Mutating a minibinder against a nuclear transport factor 2 family protein

The target was a nuclear transport factor 2 family protein from Seonamhaeicola maritimus.

Target sequence: MRQHSSIIVNLEKGWDSCKDYMIEDASFEAQGEAFTGVDKVKVYVDAMAGLANATMSGSSYKIHSSAFDEVNNTALFFATFTGTHSGDGGPIPPTNKTTNTHYVYSIKMNEEGMVENMTKIWNSSWAFRELGWMKI

Starting binder: SRKKTKEEKEAFRIVMNNMEFYPPQLAALLVKYEAVSKKLSKEAKRKLIKQALAVARKAYKKKKAEGLEGKAEILKILIKFFEEELKEV

Co-folded model of the target and the binder:
Amino acid sequence: MRQHSSIIVNLEKGWDSCKDYMIEDASFEAQGEAFTGVDKVKVYVDAMAGLANATMSGSSYKIHSSAFDEVNNTALFFATFTGTHSGDGGPIPPTNKTTNTHYVYSIKMNEEGMVENMTKIWNSSWAFRELGWMKI
Amino acid sequence: SRKKTKEEKEAFRIVMNNMEFYPPQLAALLVKYEAVSKKLSKEAKRKLIKQALAVARKAYKKKKAEGLEGKAEILKILIKFFEEELKEV
């Protein structure tokens, strides 16, 4: 129940929760068919809020390491997402399967400290197989 | 810069581990501060602290307006930390 309430609040706060901290057209990049058409941070954040708020339960994120690249004014985060497909909004009805999936965020800032690019490195096929979204 | 208190270390950790609830910009600024603040010029350090304060204060106001008191308290700890750091620059 507590996680459900947090998820609902985050749905209302997707792009609006971070637009003041990023340039309006902050770009997003990630390789994979699941990210077709997802080329702005706004689109990505709204999609992730929907996933976390409606589709997944038990969602948690754990940063294993982080670093800062001074030359490119870029923060790097290596993390794991854990979540269970228990709700609506996935590509198929709830599977009640759980993923533990690694990802890296690269968050580049301009000289004013505004995010201009966010890149995600993620093994989507691993996560989709764990969630029962792929029959491979 | 002084050593962080236990509460300040925890606030840094919480914000960096919860980017879906706290601004990714703030997480990135915290990582930058940890990595470079001690070797920055006074002017550059002041700019970095002001950037972190601007983001944290705006996020705090939003969390308070939304009634998210626990998240607002984490941000208040960060705000007080950076306000103290700014005085020492």

All structures and binding outcomes here were computed, and none was measured at the bench.

Variant 1. When F to W at position 21 and K to Q at position 62 went into the binder, predicted affinity fell. In the starting design, F21 had no steady target contact, while K62 hydrogen-bonded to the backbone of target D16. The variant could not be placed reliably, so neither mutation could be singled out.

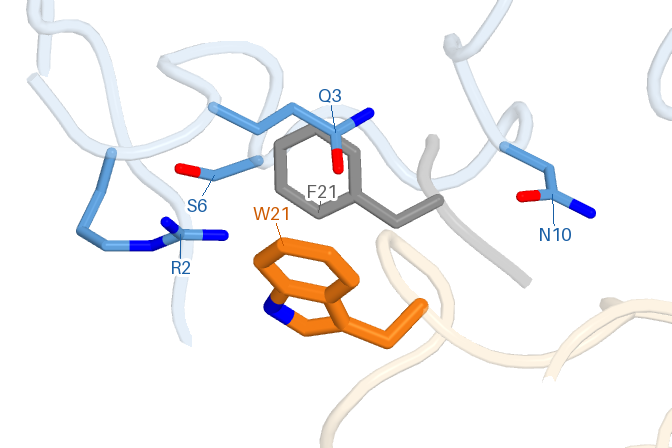
F to W at position 21 near target R2, Q3, S6 and N10, with the old side chain gray, the new one orange and target residues blue. Here and below, any dashes link polar atoms that lie close in one sampled model; some don't hold up in repeat predictions, and the text doesn't count them.

Variant 2. Here M to F at position 19, with K to R at position 62, lowered predicted binding. The binder's loop residue M19 had rested against target F77, Y105 and I107, and no convincing pose remained. A rigid ring may fit there less well than flexible methionine, but losing K62, as in variant 1, could also have been responsible.

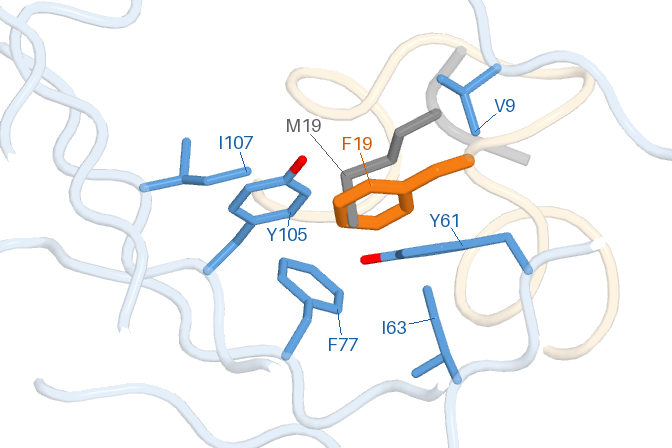
M to F at position 19, with target V9, Y61, I63, F77, Y105 and I107.

Variant 3. With K to M at position 58 and E to D at position 66, the binder was predicted to outperform the starting design, and it became the current lead. In helix 3, K58 had lain against target D20 and Y21, forming a salt bridge with D20; M58 instead met target K19. Binder K32 also picked up target M109, while position 66 made no steady contact either way. That salt bridge seemed dispensable, although the gain belonged to the pair.

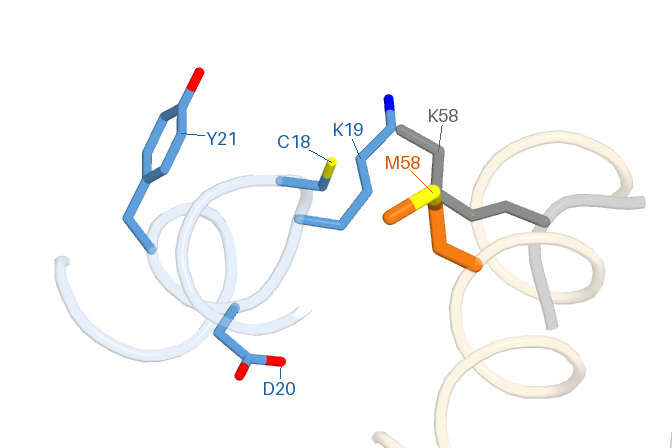
K to M at position 58, with target C18, K19, D20 and Y21.

Variant 4. A to M at position 28 was a large predicted setback. On helix 2, the binder's A28 had nestled against target I107 and M109, and with methionine no reliable pose emerged. Since the replacement was also hydrophobic, I would suspect a lack of room.

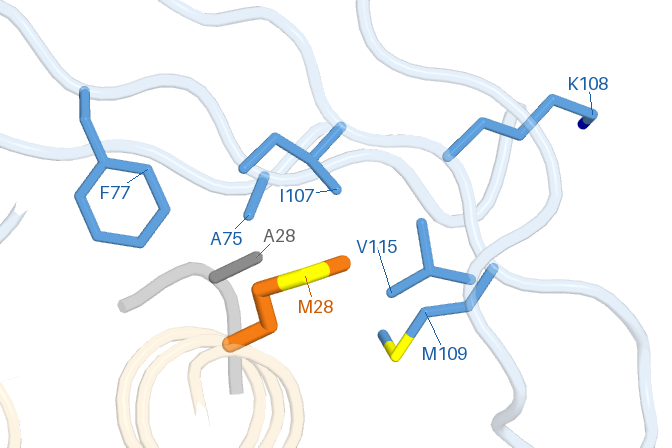
A to M at position 28, with target A75, F77, I107, M109 and V115.

Variant 5. Introducing K to M at position 39 and K to E at position 71 brought a steep decline in predicted binding, with no dependable pose. Methionine could not keep the salt bridge from binder K39 to target E70. K71, in helix 4, had no steady contact, but the pairing left its share of the loss open.

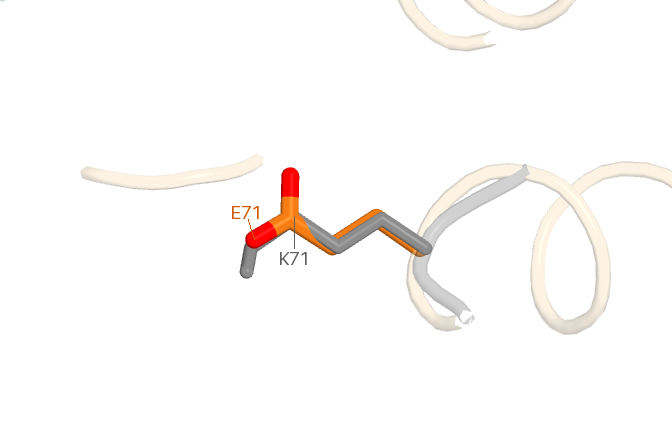
K to E at position 71, laid onto the earlier pose, with no target residue close enough to draw.

Variant 6. Once P to K at position 23 and P to S at position 24 were in the binder, predicted affinity dropped sharply and the pose became uncertain. P23 had no steady partner, but P24, in helix 2, had touched target V45 and M118. Removing both prolines may have loosened the turn into that helix, besides putting polar serine against a hydrophobic patch.

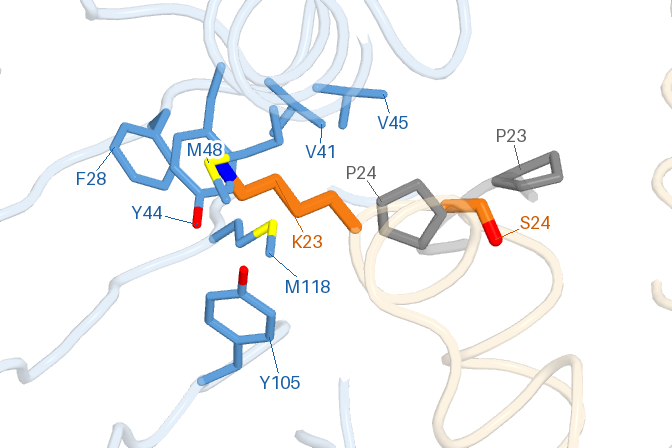
P to S at position 24 and P to K at position 23, laid onto the earlier pose, with target residues including Y44, V45 and M118.

Variant 7. K to G at position 61 weakened predicted binding. Binder K61 had leaned on target W15, and glycine kept no steady contact. The pose shifted: binder Q25, V55 and M58 gained target Y21, but P24 lost target V45 and M118, and K32 lost target M109. Glycine may also have destabilized helix 3.

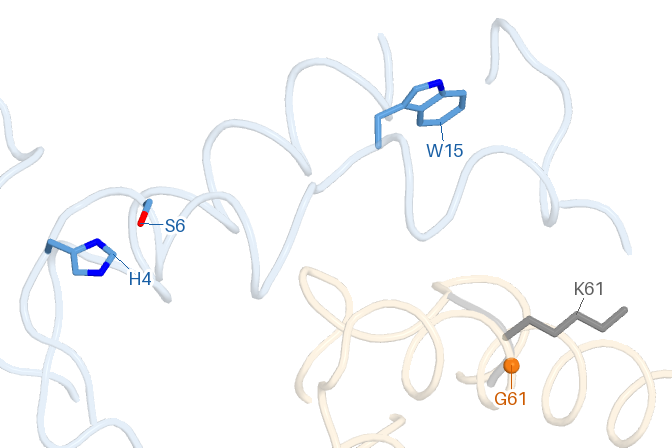
K to G at position 61, with target H4, S6 and W15.

Variant 8. Carrying V to R at position 31 and K to R at position 32, the binder was predicted to fall far short of the current lead, with no trustworthy pose. V31 had sat on target strand residues S66, A75 and F77, while K32 lay along target F68 and M109 and hydrogen-bonded to N73. Either arginine might have crowded this close-fitting face of helix 2.

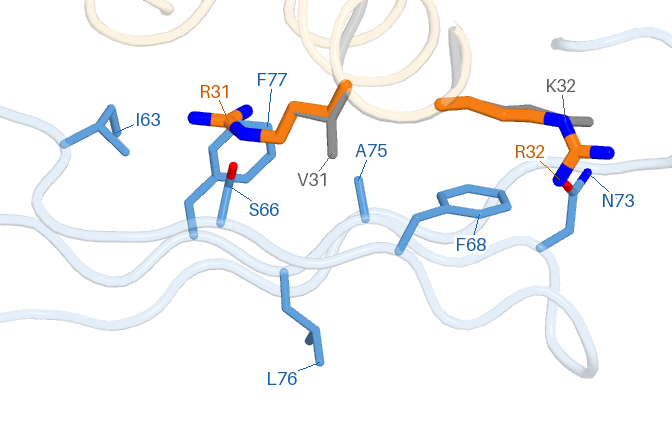
V to R at position 31 and K to R at position 32, laid onto the earlier pose, with target S66, F68, N73, A75 and F77.

Variant 9. For A to R at position 28, the prediction was a severe setback, and the binder could not be confidently placed. Both a charged and a hydrophobic replacement had now fared badly against target I107 and M109, which pointed to size as the shared problem.

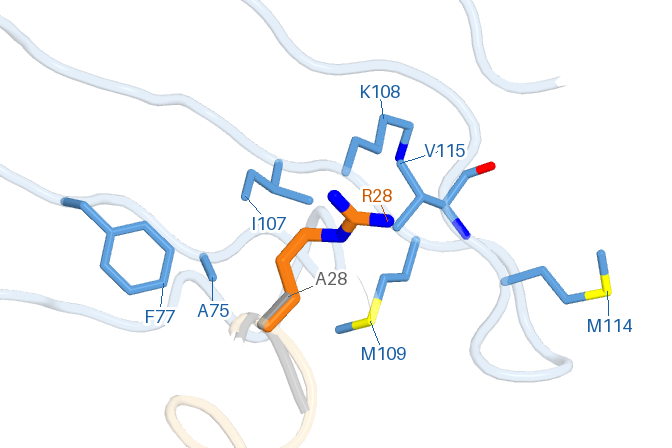
A to R at position 28, laid onto the earlier pose, with target F77, I107, M109 and V115.

Variant 10. Introducing R to E at position 13 and A to E at position 44 improved predicted binding, and this became the current lead. Neither site, in helices 1 and 3 respectively, touched the target steadily before or after. Elsewhere, binder N17 gained target Y61, F21 gained target A49, and V31 gained target A67. The effect appeared indirect, and the contacts did not reveal its cause.

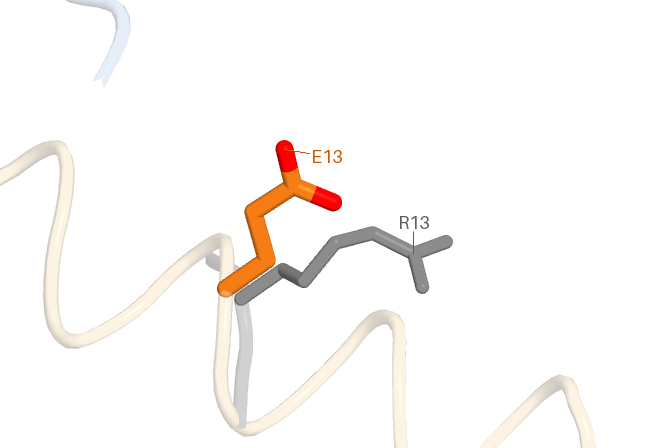
R to E at position 13, with no target residue close enough to draw.

Variant 11. When K to E at position 71 went in alone, predicted affinity fell steeply. Unlike the lysine, E71 touched and hydrogen-bonded to target S6, but the pose shifted. Binder F21 gained target I7 and N10, and K62 formed a salt bridge with target D20, while E20, P24 and M58 lost target A49, M118 and C18 respectively. The new contacts apparently did not pay for the rearrangement.

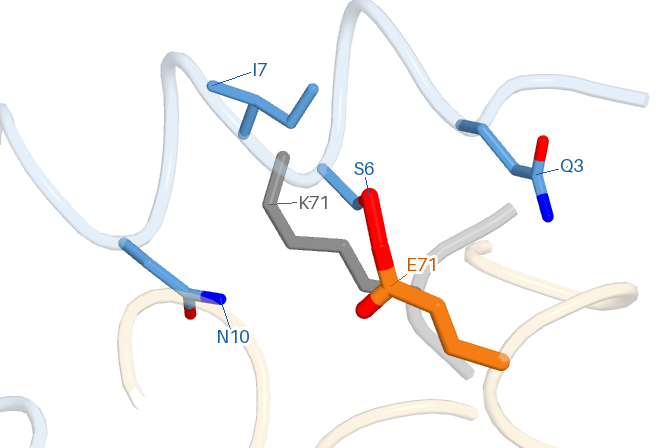
K to E at position 71, with target Q3, S6, I7 and N10.

Variant 12. Here K to D at position 38, together with K to E at position 71, reduced predicted binding. Position 38, in helix 2, stayed without a steady contact. E71 now met target V9 and N10, binder F21 gained target L11, and M58 again lost target C18. The contacts did not explain why this loss was milder than with E71 alone.

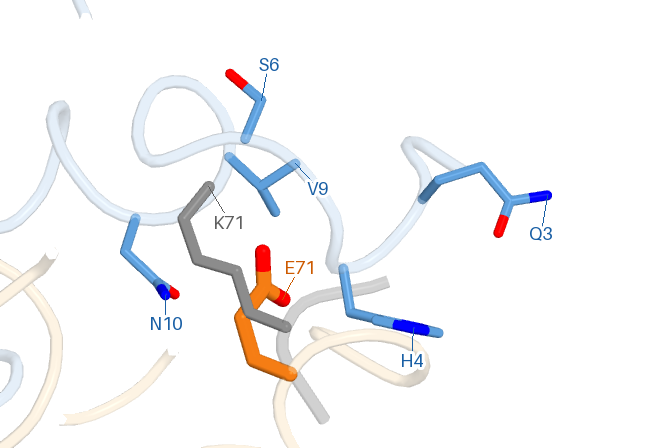
K to E at position 71, with target Q3, H4, S6, V9 and N10.

Variant 13. With N to D at position 17 and K to E at position 71, the binder was predicted to trail the current lead badly. N17 had contacted target Y61 and I63 and hydrogen-bonded to the I63 backbone; D17, lacking the amide donor, kept only the I63 packing. E71 found no steady partner. In a shifted pose, binder V36 gained target F68, but E20, F21 and M58 lost contacts. Since E71 alone was very costly, the aspartate's own effect stayed unclear.

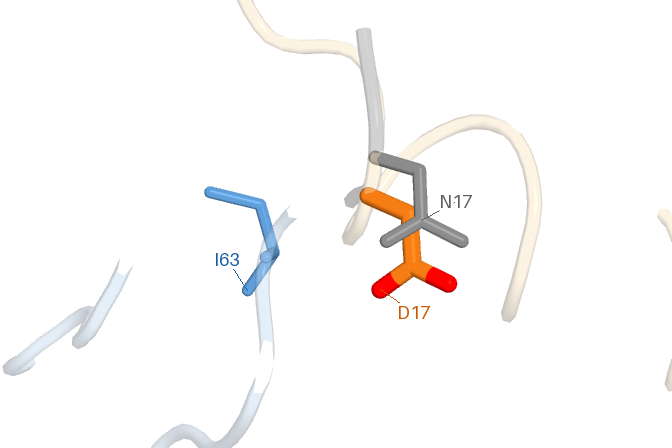
N to D at position 17 beside target I63, with the old binder laid onto the new pose.

Variant 14. Q to N at position 51 with D to Y at position 66 amounted to a predicted setback. Binder Q51 had hydrogen-bonded to the backbone of target E111 and E112, whereas N51, probably too short, only grazed E112 and G113. Position 66 merely brushed the target in either form. Binder Q25, A59 and K62 gained contacts, but A35 lost target F68 and M58 lost target C18.

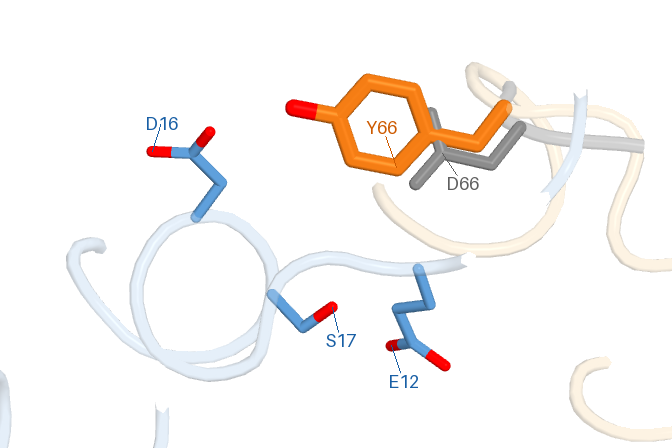
D to Y at position 66, with target E12, D16 and S17.

Variant 15. Introducing V to A at position 31 and K to L at position 32 caused a large decline in predicted binding and left no credible pose. Alanine offered less surface to target S66, A67, A75 and F77, and leucine could not make the lysine's hydrogen bond to target N73. Either loss could have mattered.

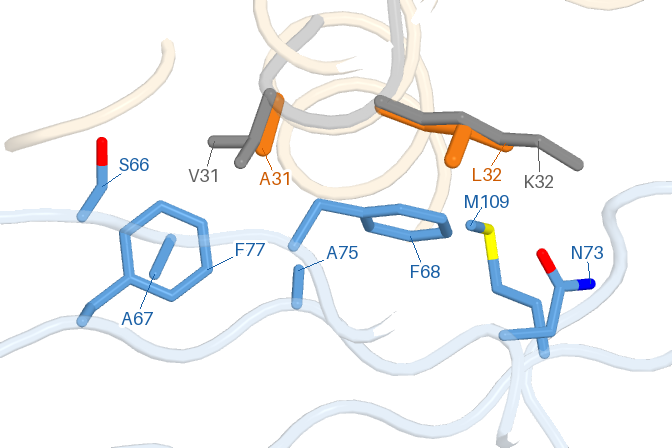
V to A at position 31 and K to L at position 32, laid onto the earlier pose, with target S66, A67, F68, N73, A75, F77 and M109.

Variant 16. When K to R at position 32 was tried by itself, predicted affinity plunged, again without a reliable pose. Keeping the charge was not enough. The site seemed to need lysine's particular shape, a slim chain along target F68 and M109 with an amine reaching N73. This mutation alone could have accounted for variant 8.

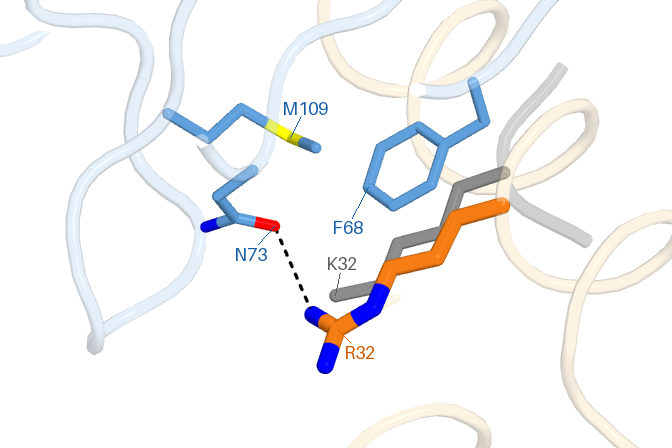
K to R at position 32, with target F68, N73 and M109.

Variant 17. Here E to W at position 20 raised predicted binding, giving a new lead. The binder's loop glutamate had touched target M48, A49 and Y61. Tryptophan reached target L11, Y44, V45, Y61, Y105 and M118, and its backbone hydrogen-bonded to Y61. As the pose shifted, binder M19 also bonded to Y61 through its backbone, F21 traded target A49 and A52 for N10, P24 gained target M22, and N17 lost Y61. A large indole presumably suited this hydrophobic, aromatic pocket better than a carboxylate.

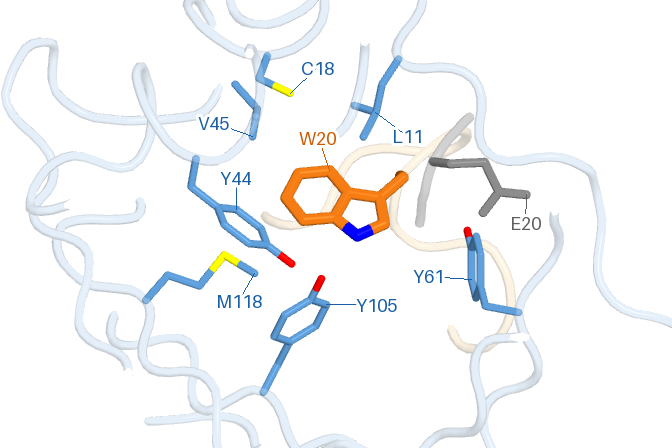
E to W at position 20, with target L11, Y44, V45, Y61, Y105 and M118, and the old binder laid onto the new pose.

Variant 17 was the best design overall, predicted to bind far better than the start and with a confidently modelled interface. It carried E13, W20, E44, M58 and D66. In its pose, E13 formed a salt bridge with target R2, and M58 lay against target D20 and Y21.

Final binder: SRKKTKEEKEAFEIVMNNMWFYPPQLAALLVKYEAVSKKLSKEEKRKLIKQALAVARMAYKKKKADGLEGKAEILKILIKFFEEELKEV

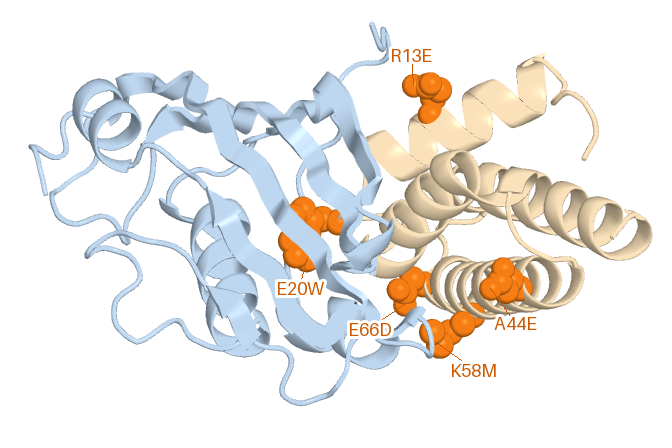
The final complex, with the target pale blue, the binder pale orange and side chains that differ from the start as orange spheres.

The predictions favored a large aromatic at binder position 20, in the pocket around target Y44, Y61 and Y105, and on helix 2 a small alanine at 28 and specifically lysine at 32. With less certainty, because these were changed only in pairs, they favored M19 against target F77, Y105 and I107, prolines at 23 and 24, V31 on the target's strands, K39 opposite target E70, and Q51 reaching the backbone of target E111 and E112. The same caveat applied to M58 and K62 beside target D20 and Y21. The mutations to avoid were long side chains at 28, arginine at 32, glycine at 61 and glutamate at 71, the last even when it made new contacts.